The target is the damage-inducible protein DinB from Priestia koreensis: MTKAEVFAGTWMRHRGVLEEIVSKVKTEDLSFAPWDGALTFKDLVIHTVGSADFFVTAVKDGKTSAPAGGQPEINDAQALQQFVKDMTAKTKATILSLEEAQFEAMVDATVPFGTHIPGSSLLHMMRDHEIHHKGQMFTYGRMVGMETMPSFVQH

The starting design is an 82-residue minibinder: DKKMEKIYEPLKKFIEQIDDAEIKLVSDNEVVIKAKHNSNAEMMIDMVLEFYAERYNLDIRTTVSKEDDGKYIIIRVTQKEQ

Predicted starting complex, target first:
Amino acid sequence: MTKAEVFAGTWMRHRGVLEEIVSKVKTEDLSFAPWDGALTFKDLVIHTVGSADFFVTAVKDGKTSAPAGGQPEINDAQALQQFVKDMTAKTKATILSLEEAQFEAMVDATVPFGTHIPGSSLLHMMRDHEIHHKGQMFTYGRMVGMETMPSFVQH
Amino acid sequence: DKKMEKIYEPLKKFIEQIDDAEIKLVSDNEVVIKAKHNSNAEMMIDMVLEFYAERYNLDIRTTVSKEDDGKYIIIRVTQKEQ
């Protein structure tokens, strides 16, 4: 298996759980925040999947790009679920397109990180960040009354 | 020996692309970032600052400020003493 195939597989064990949690979100839960000042469920999901795309695209391109402006227009649970599905497919395809050399290559991450970073390090940052926020989504899910929760990893 | 100006420029370029966020170099050892509290801007800034804090041995302190038009997070970034 290539490094790209190994990384995509280990990453999908977590993204698959995220997708399952999001599949149970109701429209009324999108605006839920566990305390005054916390992110809403919707924004937490959007941040998590958008950040993953940012990291893997930087590795693919050899350089970070400006973050996408604005929020996607998401007004109900089905729109959020579709957004996650589309972003998952995009991120997976980007990971699987990586060449072996890109894992060791220095990525120009000056904006925003002020330095060059190895591709493998950016991929590890991406997965660690997603796992962290996925953990928050378990808490959000229980607080909004989801009756069942998935395992914390798939397969 | 470290100069906050070296981290300020790439942070400034990043922050200026974000609505509801601003950054200021207030001295040669202090950068201040202000963003709407609990916004996507705050989360994006937190992600980047975590990397900077470890790499450049920075001290990061946050407070919430109540203003007429809402709550803001004020992030003060300084170089730790050696």

Binder helix 2 lays M47, V48, F51 and Y52 across a largely hydrophobic surface that includes target F55, P112, F113 and M125. Helix 1 meets the target loops around P67 and V111, and binder K71 forms a salt bridge with target D36. Every structure and outcome here is a computed prediction, with no laboratory measurement behind it.

## Helix 2 and the following loop

Q: Is M47Q/V48N/Y56E bad news for predicted binding?

A: Yes, it is bad news, and the variant cannot be placed reliably. M47 lay against target F55 and H129, and V48 against target P112 and F113, while Y56 was peripheral. Polar groups may suit this greasy surface poorly, but no substitution is isolated.

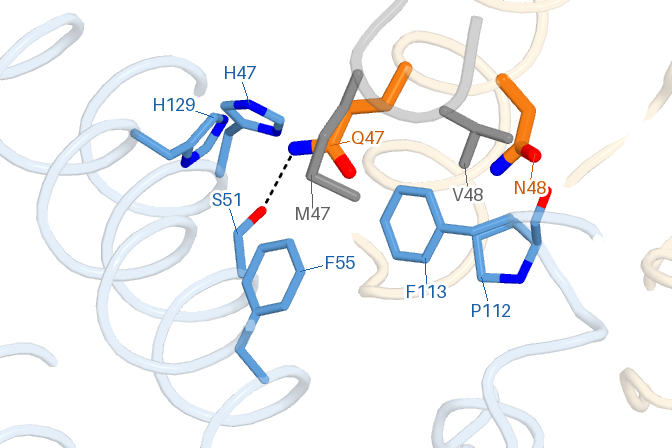
M47Q/V48N near target F55, P112, F113 and H129, with old side chains gray, new ones orange and target residues blue. Here and below, any dashes link polar atoms that lie close in one sampled model; a bond that most other predictions lack is treated as absent in the text.

## Helix 1 and position 38

Q: Is K6M/F14Y/N38G predicted to bind better, worse or the same?

A: Far better, and it becomes the working design. Y14 keeps phenylalanine's contacts with target P67 and P112 and adds V111. Where N38 only grazed the target, the G38 backbone hydrogen-bonds to target H47 and Q71, perhaps because glycine lets the loop bend closer. Position 6 stays off the interface.

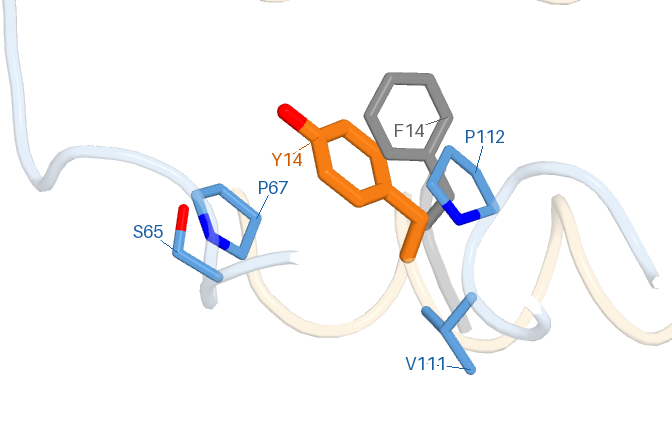
F14Y beside target P67, V111 and P112.

## Both helices

Q: Does predicted binding drop with Y14R/Q17L/F51L/Y52N?

A: Yes, steeply, and no dependable pose emerges. Three aromatic rings go at once: Y14 from beside the target's prolines, F51 from target F113, T115, I117 and M125, and Y52, which hydrogen-bonded to the backbone of target residues 112–114. Their combined loss probably matters, although Q17's contact with target P67 is also at stake.

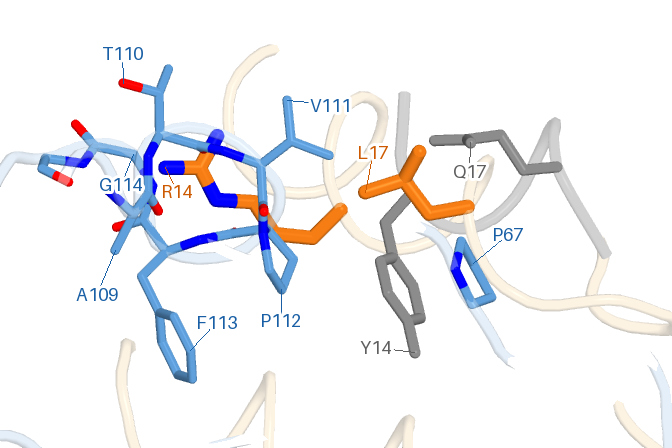
Y14R/Q17L laid onto the earlier pose, near target P67, V111 and P112.

## Positions 14, 38 and 48

Q: Briefly, what does Y14F/G38N/V48I do to modelled binding?

A: It impairs it. F14 and I48 keep their predecessors' partners, but N38 loses the backbone hydrogen bonds to target H47 and Q71. That points to glycine 38 as valuable, without proving it.

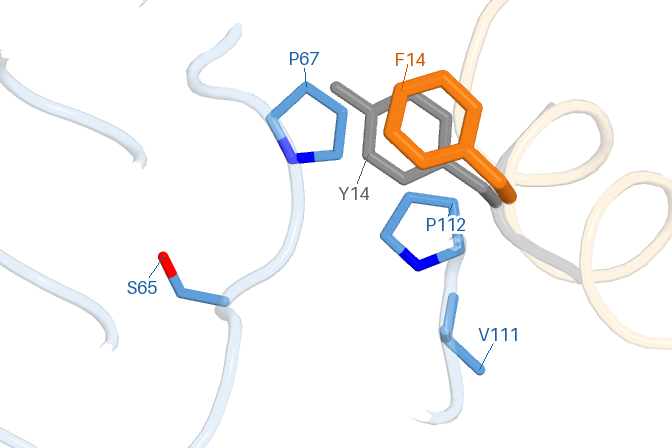
Y14F beside target P67, V111 and P112.

## Around the rim

Q: Is L11A/N40L/R55N/K71R a stronger or weaker binder in the prediction?

A: Much weaker, with no trustworthy placement. N40 hydrogen-bonded to target H47 and the G70 backbone, which a leucine side chain cannot do. K71's salt bridge may also be disturbed, whereas L11 and R55 had little or no target contact.

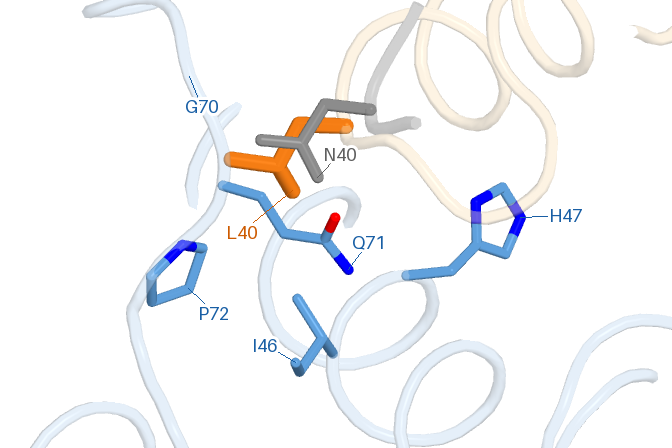
N40L near target H47, G70 and Q71.

## The proline in helix 1

Q: Should we expect P10V to boost binding?

A: No, expect a large decline. Valine still meets target G114, but binder K13 and Q17 lose target V111 and P67. Proline's constrained backbone may help position this helix.

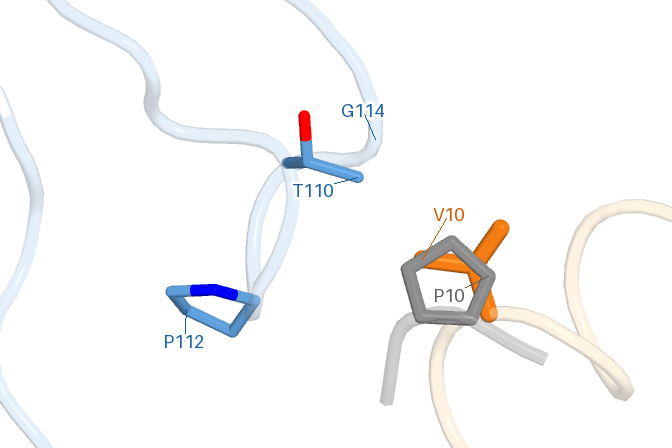
P10V near target T110, P112 and G114.

## Positions 10, 51 and 71

Q: Is P10L/F51M/K71N bad news for predicted binding?

A: Yes, very bad, and the pose becomes uncertain. The proline goes again, flexible methionine replaces the ring against target F113 and M125, and neutral asparagine cannot form a salt bridge with target D36. Any of these could contribute.

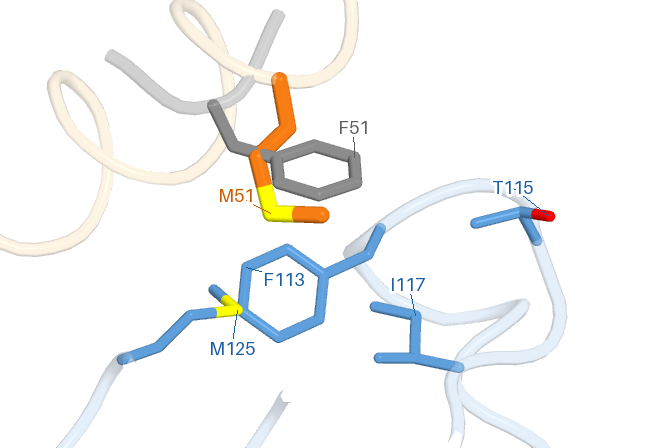
F51M among target F113, T115, I117 and M125.

## Loop, helix and strand

Q: Does S39N/M43H/Y52I/I73Q come out better, worse or the same in modelled binding?

A: Worse. I52 cannot make tyrosine's hydrogen bonds and only brushes target F113. Position 39 loses its backbone bond to target H47, and K71's salt bridge disappears. H43 still meets target H47, and position 73 stays marginal. The lost polar links plausibly explain the decline.

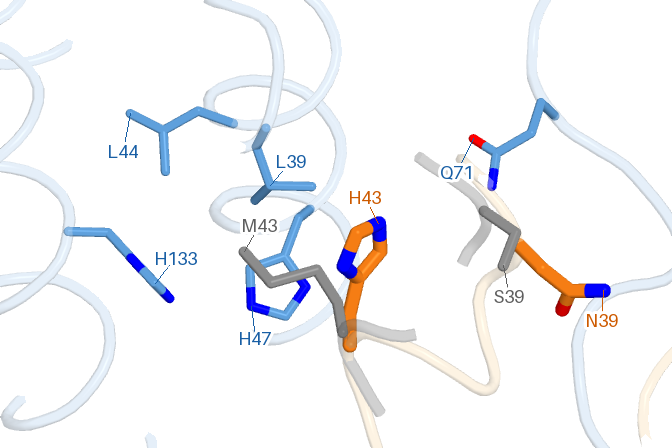
M43H/S39N near target L39, H47 and Q71.

## Position 41

Q: Does predicted binding drop with A41V?

A: No, it climbs, and V41 joins the working design. Neither residue contacts the target consistently, though binder P10 now reaches target P112. The effect may be indirect, through the binder's own packing.

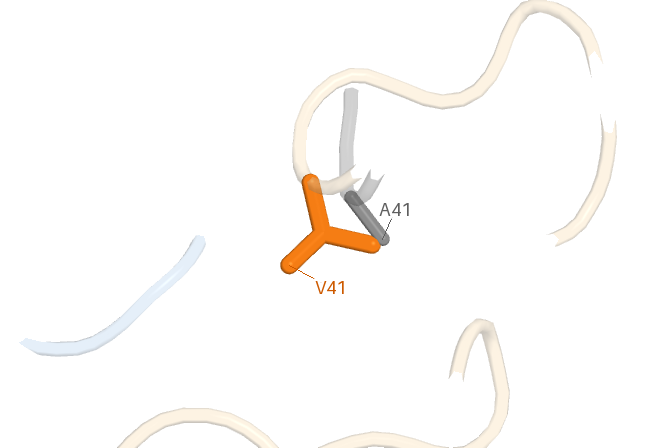
A41V, with no target residue close enough to draw.

## Positions 11, 13 and 47

Q: What is the predicted effect of L11I/K13E/M47Q?

A: Essentially none, so the working design stands. Q47 keeps target F55 and H129 and adds a hydrogen bond to target S51. E13 still meets target V111, and position 11 remains marginal. Glutamine 47 thus looks tolerable, which casts suspicion on its earlier companions, V48N and Y56E.

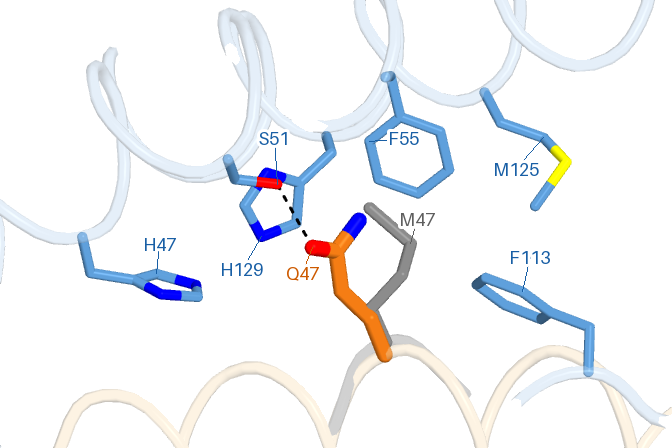
M47Q near target S51, F55 and H129.

## Positions 13, 47 and 65

Q: Is K13E/M47L/S65A predicted to be a stronger binder or a weaker one?

A: A weaker one. E13 and L47 retain their partners, and position 65 stays out of contact. Binder M43 loses target L39, but the contacts offer no clear explanation.

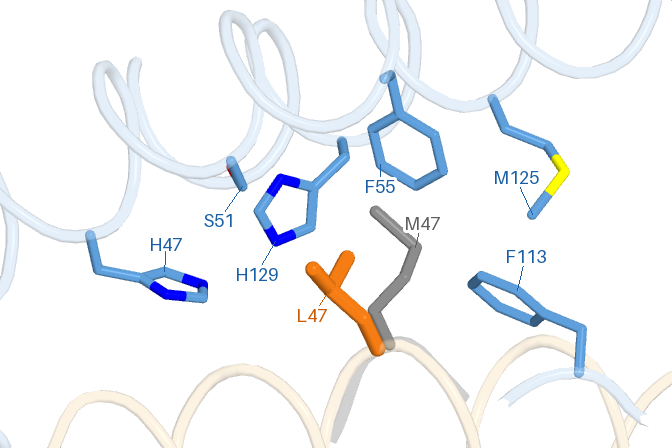
M47L near target F55, M125 and H129.

## The approach to helix 2

Q: Should we expect a boost from K13E/H37A/N40S/M47L?

A: No, expect binding to fall sharply. Positions 13 and 47 again keep their partners. However, A37 loses histidine's hydrogen bond to the target A38 backbone, and the shorter S40 loses asparagine's bond to target G70. These losses probably account for the steeper fall.

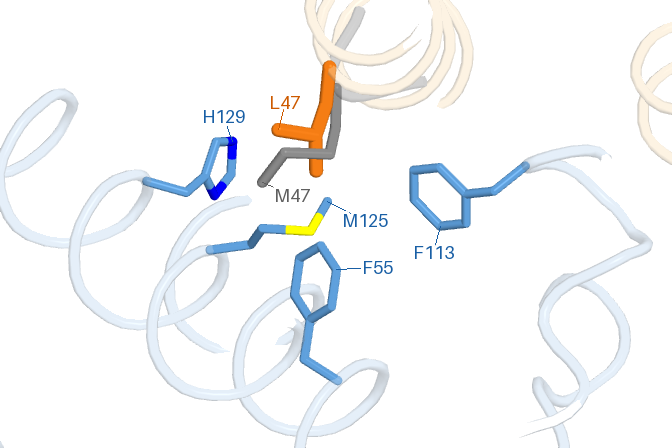
M47L beside target F55, F113 and H129.

## Position 43

Q: Is M43S bad news for modelled binding?

A: Yes, very bad. Serine gains a hydrogen bond to target H47 but gives up methionine's contact with target L39. A hydroxyl may be costly to bury here, so a new hydrogen bond need not be a net gain.

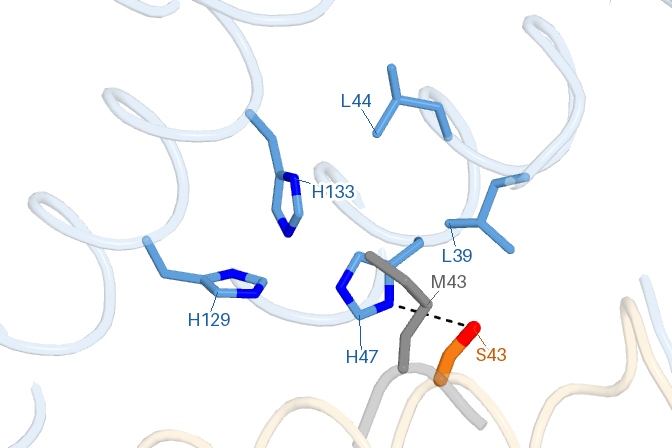
M43S near target L39 and H47.

## Facing the target's prolines

Q: Is predicted binding better, worse or the same with L11I/Y14H/Q17D/V41I?

A: Worse. H14 keeps tyrosine's partners with a smaller, more polar ring, while the shorter, charged D17 loses target P67. I41 reaches that proline, and I11 remains marginal. Polar replacements may suit this nonpolar patch poorly.

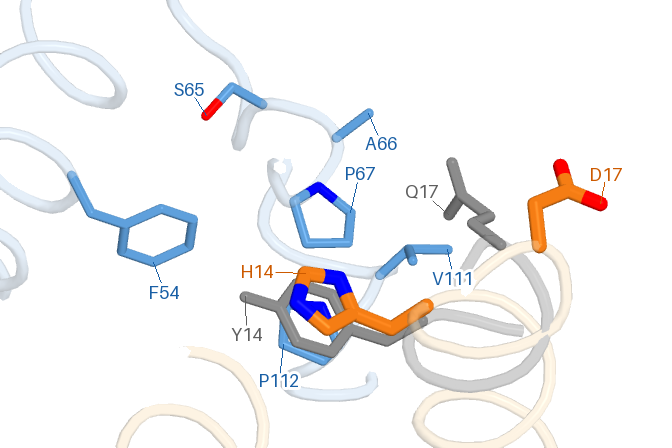
Y14H/Q17D near target P67, V111 and P112.

## Helix 2 and strand 4

Q: Does predicted binding drop with M43G/M47L/V48I/T78I?

A: No, it climbs, and all four enter the working design. L47 and I48 keep the same partners, possibly fitting them more snugly, and position 78 lies off the interface. G43 loses target L39 and scarcely reaches H47, so lost bulk alone seems not to explain serine's poor showing. M47L and V48I also appeared in weaker designs, and the contacts cannot assign the credit.

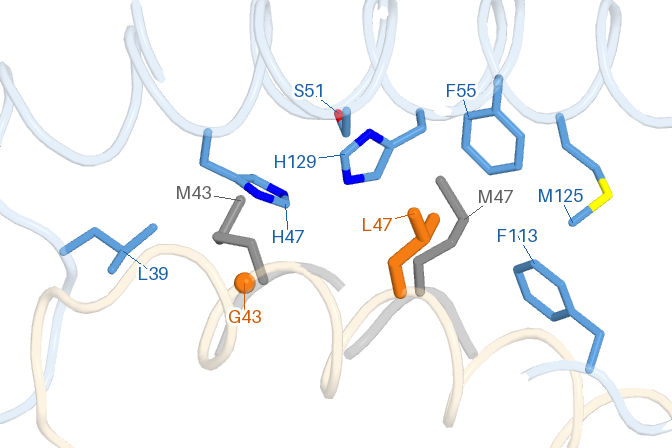
M47L/M43G near target L39, H47, F55 and H129.

## Position 10 in a new setting

Q: And what does P10V do to predicted binding now?

A: It impairs it. Valine keeps target P112 and G114, but binder D20 loses its hydrogen bond to the target G70 backbone. Again contact is lost elsewhere, suggesting a structural role for proline.

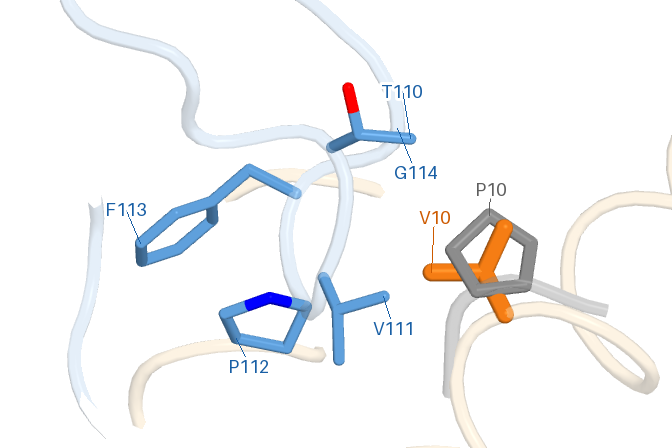
P10V near target P112, F113 and G114.

## What this target wants

The best design overall carries K6M/F14Y/N38G/A41V/M43G/M47L/V48I/T78I and is predicted to bind far better than the start, with a confidently modelled interface.

Its sequence is: DKKMEMIYEPLKKYIEQIDDAEIKLVSDNEVVIKAKHGSNVEGMIDLILEFYAERYNLDIRTTVSKEDDGKYIIIRVIQKEQ

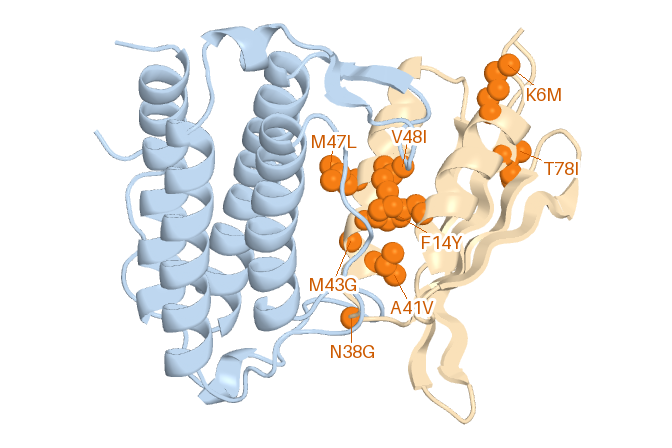
The final complex, with the target pale blue, the binder pale orange and side chains that differ from the start as orange spheres.

The predictions favor a hydrophobic centre on binder helix 2: leucine 47 against target F55 and H129, isoleucine 48 against P112 and F113, and phenylalanine 51 against F113, I117 and M125. Beside them, tyrosine 52 hydrogen-bonds to the target backbone. On helix 1, they favor proline 10 and a large aromatic ring at 14, between target P67 and P112.

At the rim, they favor glycine 38 and the polar links made by binder H37, N40 and K71. Valine 41 helps without steady contact of its own.

They disfavor valine at 10 and serine at 43, each tested alone. Less certainly, because the substitutions came in groups, they disfavor removing the aromatic rings, making position 48 polar or giving up the rim's hydrogen bonds.